# Editing a helical minibinder against a sensor histidine kinase

The binder covers a long, helical surface of a sensor histidine kinase from Staphylococcus chromogenes. Nonpolar side chains run along this surface, interrupted by serine and threonine and bordered by charged residues. The 91-residue minibinder lays two helices against it.

Target sequence: MAQDLHDTLGHVFASISIKANLAEKLFEKQPSQAVNQIKKIKQISTETLNQVRLIVENVQWVTFESEVQRVNQLLKQAQIEFVYFSNEYIHYISKENQTLLAMILRESINNIIKHSDASCVTVAISECGTLLNLRIQDNGMKLKEIPTLESIKKRVQQLEGELGVHSNKEGLLLDMTFQKECIK

Starting binder sequence: GRRRRDDDDDERRREIRRVKREARDVAEDLEDHLEELEELLEEVRRRIRRARDDDDDDDARRRYLEEAYGYLKGVHANHKDAIRQLRRLAR

The two are predicted to dock like this:
Amino acid sequence: MAQDLHDTLGHVFASISIKANLAEKLFEKQPSQAVNQIKKIKQISTETLNQVRLIVENVQWVTFESEVQRVNQLLKQAQIEFVYFSNEYIHYISKENQTLLAMILRESINNIIKHSDASCVTVAISECGTLLNLRIQDNGMKLKEIPTLESIKKRVQQLEGELGVHSNKEGLLLDMTFQKECIK
Amino acid sequence: GRRRRDDDDDERRREIRRVKREARDVAEDLEDHLEELEELLEEVRRRIRRARDDDDDDDARRRYLEEAYGYLKGVHANHKDAIRQLRRLAR
Repeated sequence: MAQDLHDTLGHVFASISIKANLAEKLFEKQPSQAVNQIKKIKQISTETLNQVRLIVENVQWVTFESEVQRVNQLLKQAQIEFVYFSNEYIHYISKENQTLLAMILRESINNIIKHSDASCVTVAISECGTLLNLRIQDNGMKLKEIPTLESIKKRVQQLEGELGVHSNKEGLLLDMTFQKECIK
Repeated sequence: GRRRRDDDDDERRREIRRVKREARDVAEDLEDHLEELEELLEEVRRRIRRARDDDDDDDARRRYLEEAYGYLKGVHANHKDAIRQLRRLAR
């Protein structure tokens, strides 16, 4: 959910312009008040920059569950059944690390859509003790190798996780295990 | 008296020098903020390019990024104008 940028930035933008013009008009008549307006420009600029940083930060992050929703729509369009087993722990992971998990999911699903004959994809998050597990399973038979395996491996390594790849007659499984302490 | 007028003129000159000093100081602060704003604008532009290259990205998210870029350019232009006005006052 994105905030309304116009409402957030619009009043601050107008305030700086108004105060700059006012300080110029007050310069000779009320220099004390001109100084006050000039100081207000700095204060508003600092506040504006803080808001800009938050907006840029917010645009940067993707939650894992928002990516699951996008994946659901994409697989529906590709006529591939999608099953998702969620776990509450995903919501306690930092936005940065949820974005890394989301990128792993995105790349894995792209590989399935582009290279697999799968009719069903299952994504499961589970926890056991200090471990969090992410499984991505498809029932396709054509995808024996993962074309972007090194990219997925790199993202898993950024989370200090371990990646297992298992292929059998029922499909391809990506099995990823993370320490909860490492992915907070 | 003449000395009273001289004291008033000195006070006015002191107040005007204070306005000029404050305008200069704030202009310098805003120039630092402008540099950071330029870095943030470049970061948003990089994300727009990545979203375009990643075919799977949400069109609504791309449109939001482009709208954010437009508003941030407005903030940048407003800061440039304020700096110009403050520098003019400080002369």

All structures and binding outcomes here are computer predictions, not measurements. Each step edits the best design so far, called the reference, and is compared with it.

## Step 1: D29R

D29, on the binder's first helix, lies against target K42 and forms a salt bridge with it. With arginine in its place, predicted affinity is far lower. R29 makes no lasting contact with the target. The likely cause is that an attraction to K42 has become a repulsion, and the starting design remains the reference.

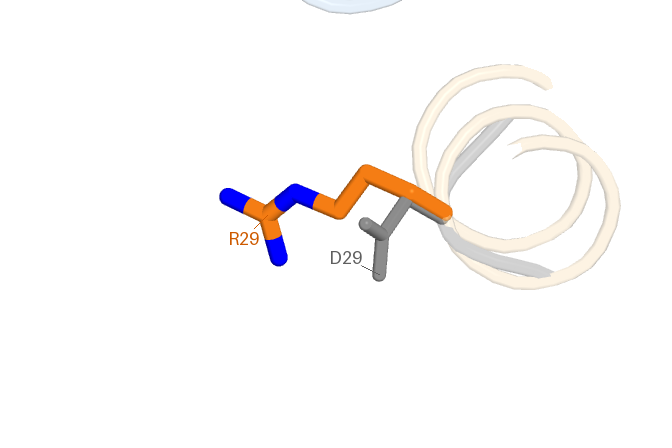
D29R is shown with the old side chain gray and the new one orange; target residues, blue in other close-ups, are too distant to draw. These views use one predicted model apiece and draw its polar contacts as dashes; some don't hold up in repeat predictions, and the text doesn't count them.

## Step 2: L40M and A68E

Binder L40 rests on target V52 and V56, while A68, on the second helix, only grazes target L5. After both edits, the modelled interaction gets stronger. The binder shifts position: M40 keeps both valine contacts and adds target R53, and E68 settles against target I55. Longer side chains may fill the interface better, though neither edit can be credited alone. Both are carried forward in the new reference.

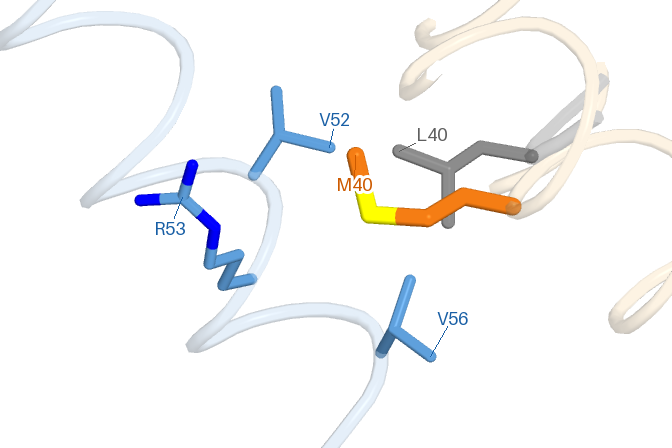
L40M is shown beside target V52, R53 and V56.

## Step 3: E22Y and R47Y

Binder E22 touches target I38 and K39, and R47 hydrogen-bonds to the backbone of target V56 while touching Q60. With two tyrosines, computed binding stays about level. Y22 adds target V35, and Y47 lies against target V59 and Q60, hydrogen-bonding to the latter. These gains may be offset by contacts lost at binder R18 and V19. Neither edit is kept.

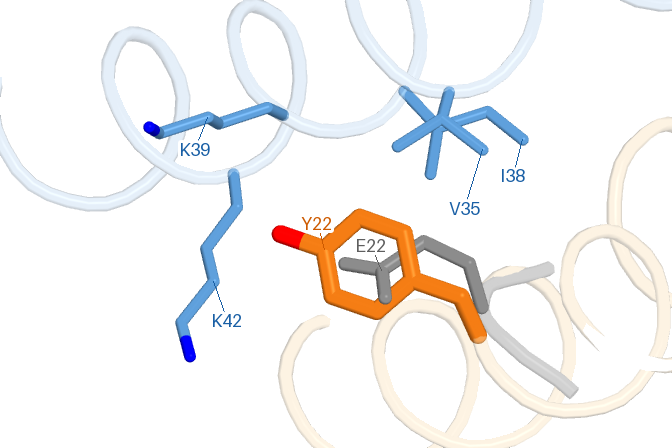
E22Y is shown with target V35, I38, K39 and K42.

## Step 4: H33Q and E68A

Binder H33 hydrogen-bonds to target S45 and sits against S45, T46 and L49, while E68 touches target I55. When both are replaced, computed binding goes down sharply. The binder shifts, Q33 bonds to target T46 instead of S45 while retaining L49, and A68 merely brushes target I55 and V59. Poorer packing at either position could be responsible, and the reference stands.

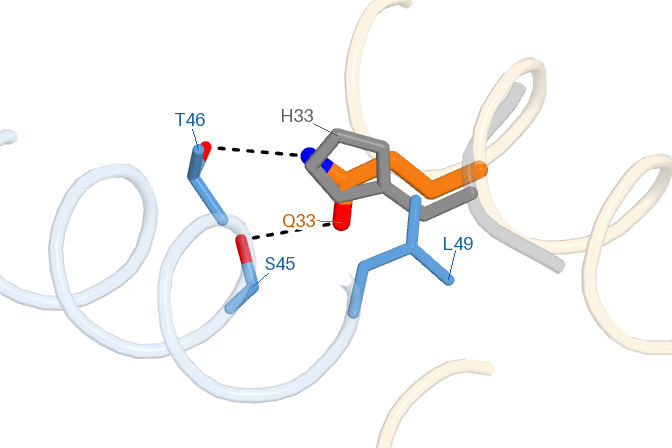
H33Q appears alongside target S45, T46 and L49.

## Step 5: D29L and Y64W

Binder D29 pairs with target K42, whereas Y64 has no consistent partner in the reference. Predicted affinity is about the same after these edits. L29 still touches K42 but cannot form the salt bridge, and W64 reaches a patch that includes target V62, T99, M103 and R106. The tryptophan may compensate for the lost bridge, or the bridge may matter less than avoiding positive charge there. The pair is set aside.

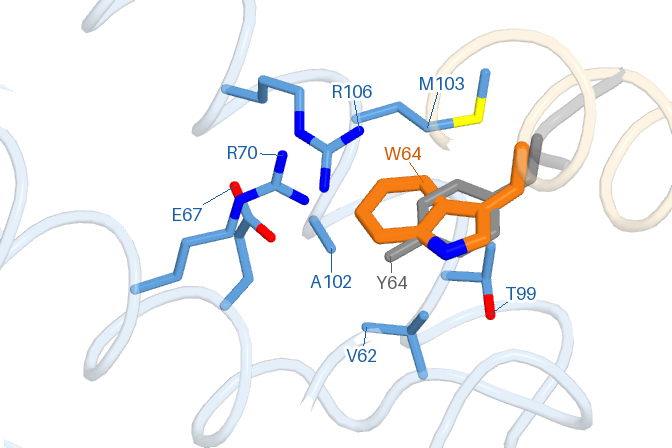
Y64W is shown among target residues including V62, T99, M103 and R106.

## Step 6: I16V and D54P

Binder I16 leans on target F27, and D54 lies in a loop without a regular target contact. The modelled interaction is essentially unchanged. V16 still reaches F27 and P54 remains unengaged, suggesting that a slightly smaller nonpolar side chain suffices at position 16. Neither edit is retained.

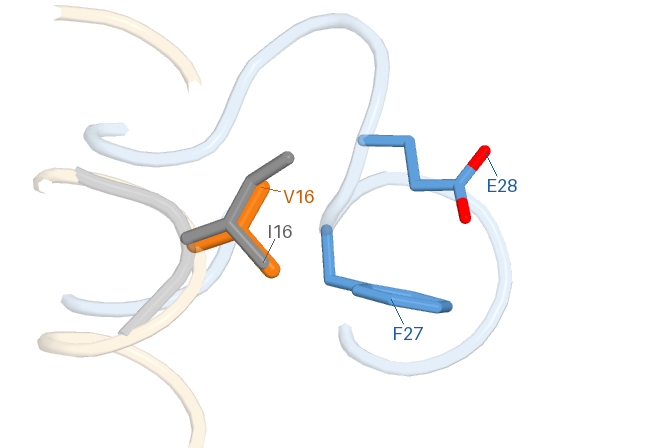
I16V is shown next to target F27 and E28.

## Step 7: K20E and R88K

In the reference, binder K20 skims target F27 and binder R88 skims target E24. Computed binding hardly moves with the two replacements. E20 now rests on F27 and K88 forms a salt bridge with E24, but such contacts at the end of the interface may be too exposed to water to add much. The reference stays as it is.

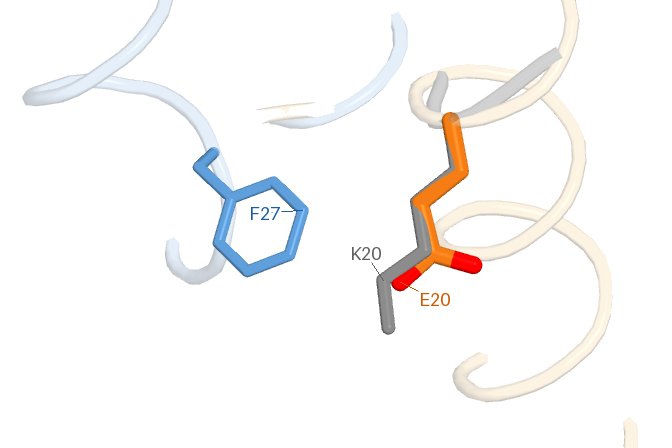
K20E is shown with target F27.

## Step 8: Y71M

Binder Y71 touches target H6 and hydrogen-bonds to it. Methionine leaves predicted affinity about where it was. M71 lies against target L9 instead, so a nonpolar contact appears able to stand in for the polar one. The reference keeps its tyrosine.

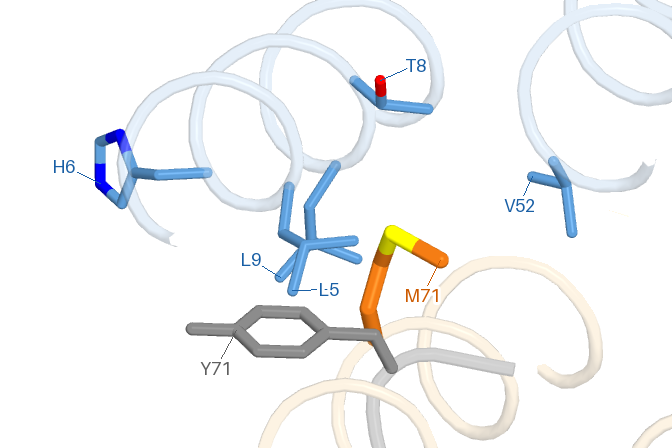
Y71M appears with target L5, H6, T8, L9 and V52.

## Step 9: R47M

Binder R47 donates a hydrogen bond to the backbone of target V56 and contacts Q60. With methionine there, the modelled interaction is about as strong as before. M47 gives up the bond and lies along target V59 and Q60. As with tyrosine in step 3, packing seems an adequate substitute, but the edit is not adopted.

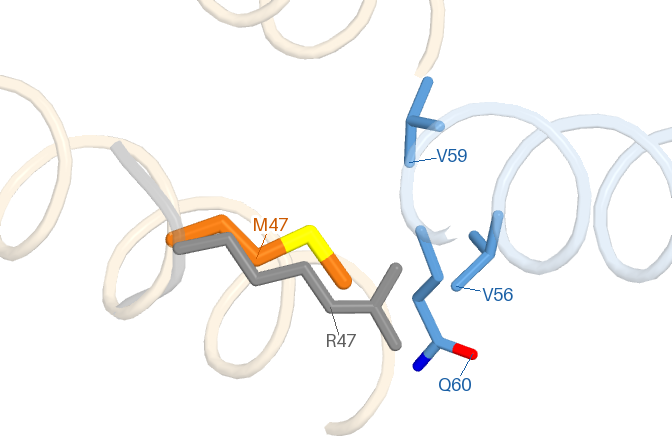
R47M is shown beside target V56, V59 and Q60.

## Step 10: E68L

Binder E68 sits against target I55. Changing it to leucine makes little difference to computed binding. L68 keeps I55 and adds target L5, while other contacts come and go. The negative charge therefore seems dispensable, and enough length to reach I55 may be what counts. E68 stays in the reference.

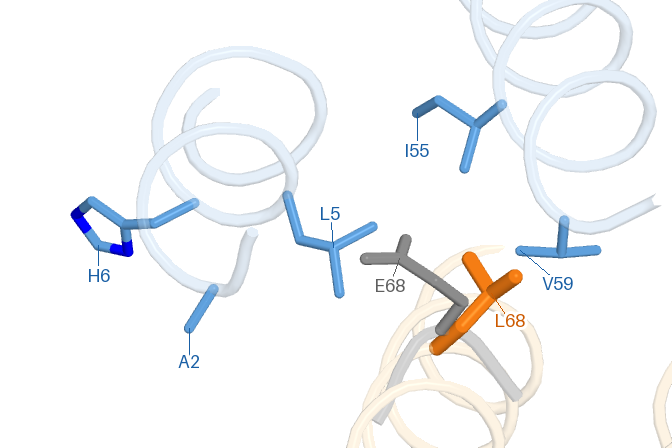
E68L is shown with target A2, L5, H6, I55 and V59.

## Step 11: L30Y

Binder L30 fits against target I41 and S45. With tyrosine, the modelled interaction gets much weaker. Y30 keeps both contacts and adds a hydrogen bond to the I41 backbone, yet binder D29, H33 and L37 lose their packing against target K42, T46 and L49, respectively. The bulky ring probably pushes its neighbours out of place, costing more than the new bond returns. The edit is dropped.

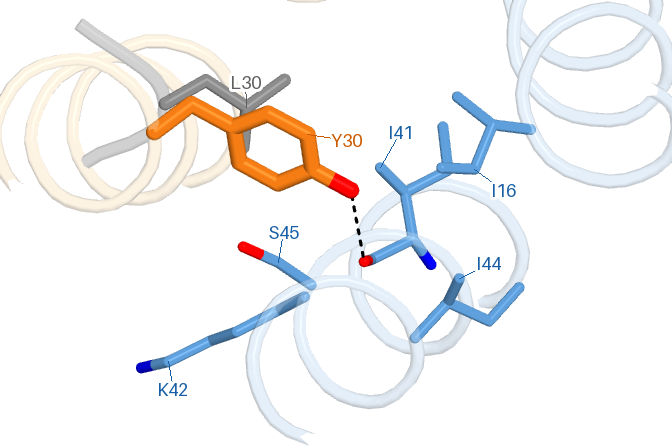
L30Y is shown amid target I16, I41, K42, I44 and S45.

## Step 12: Q85H

Q85, near the end of the binder's second helix, touches target A20 and hydrogen-bonds to N21. Predicted affinity is higher with histidine. H85 lies against target A20 and N21 and hydrogen-bonds to E24. Nearby, binder H79 gains contact with target I16, and binder D81 bonds to target S17. A ring that can both pack and donate a hydrogen bond plausibly suits this partly polar patch. Q85H joins L40M and A68E in the reference.

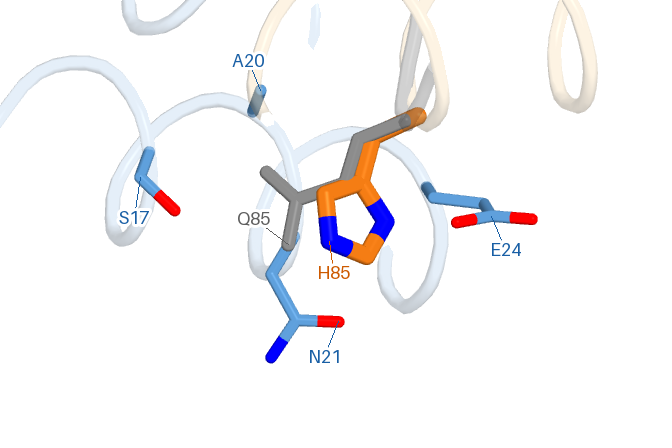
Q85H appears with target S17, A20, N21 and E24.

## Step 13: V26Y and M40W

Binder V26 nestles among target I38, I41 and K42, and M40 covers target V52, R53 and V56. With aromatic rings at both positions, computed binding goes down steeply. W40 keeps the same partners, but Y26 loses I41, binder E22 leaves target I38 and K39, and binder L30 leaves target S45. This pattern suggests crowding around position 26, although the tryptophan may contribute. Both edits are discarded.

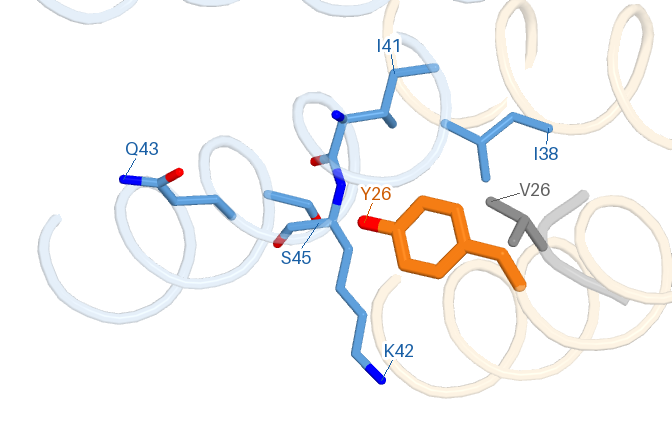
V26Y is shown with target I38, I41, K42, Q43 and S45.

## Step 14: Y71L and L72N

In the current reference, binder Y71 contacts target L9, F13 and R70, and L72 rests on target V52. Predicted affinity is lower after the two edits. L71 touches target L9 and R106, while N72 makes only glancing contact with target V52 and I55. A polar amide probably suits this nonpolar patch poorly, but the loss of the tyrosine ring may also matter. The reference is retained.

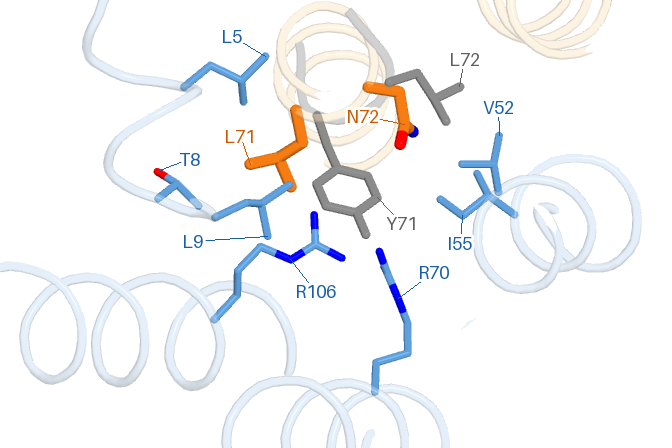
Y71L and L72N are shown with target residues including L9, V52, I55, R70 and R106.

## Step 15: E66H and G70Q

Binder E66 has no persistent target contact, and G70 only just reaches target H6. The modelled interaction holds roughly steady when both are replaced. Neither H66 nor Q70 engages the target, which probably explains the lack of effect, and neither is carried forward.

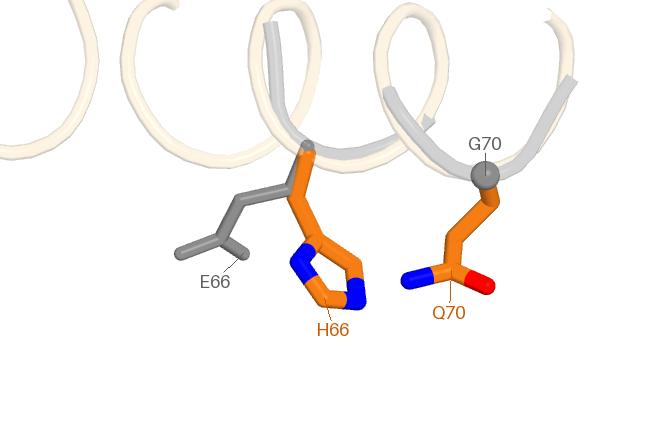
G70Q and E66H are shown with no target residue near enough to draw.

## The resulting design

The best design is the reference from step 12, carrying L40M, A68E and Q85H. Its predicted affinity is far higher than that of the starting binder, and its interface is modelled with confidence.

Final binder sequence: GRRRRDDDDDERRREIRRVKREARDVAEDLEDHLEELEEMLEEVRRRIRRARDDDDDDDARRRYLEEEYGYLKGVHANHKDAIRHLRRLAR

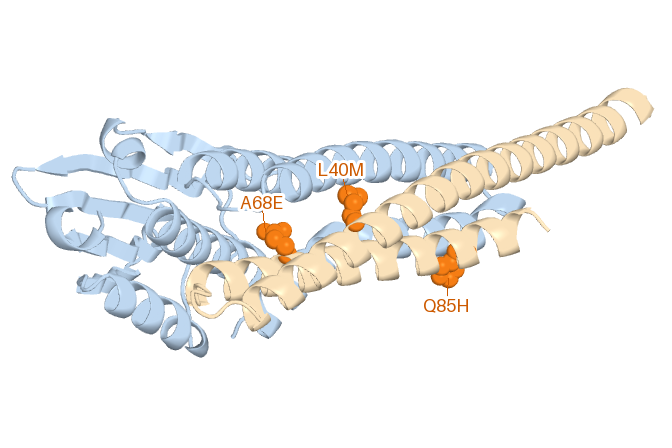
The whole final complex is shown with the target pale blue, the binder pale orange and the side chains changed by L40M, A68E and Q85H as orange spheres.

## What this target wants from a binder

Along the binder's first helix, the predictions favor compact nonpolar side chains at positions 26 and 30, against target I38 and I41. They support keeping H33 bonded to target S45 and an acid at position 29 opposite target K42, although leucine there is tolerated alongside Y64W.

Over the nonpolar patch of target V52, I55 and V56, they favor binder M40 together with glutamate or leucine at position 68, with L72 left in place. Further along the second helix, histidine is preferred to glutamine at position 85, facing target A20, N21 and E24. Binder positions 47 and 71 are more forgiving, each accepting methionine.

The clearest things to avoid are arginine at binder position 29 and tyrosine at position 30. The predictions also disfavor three pairs whose members are not tested separately: V26Y with M40W, H33Q with E68A, and Y71L with L72N. On this surface, they favor side chains that fill the available space while leaving their neighbours' contacts intact.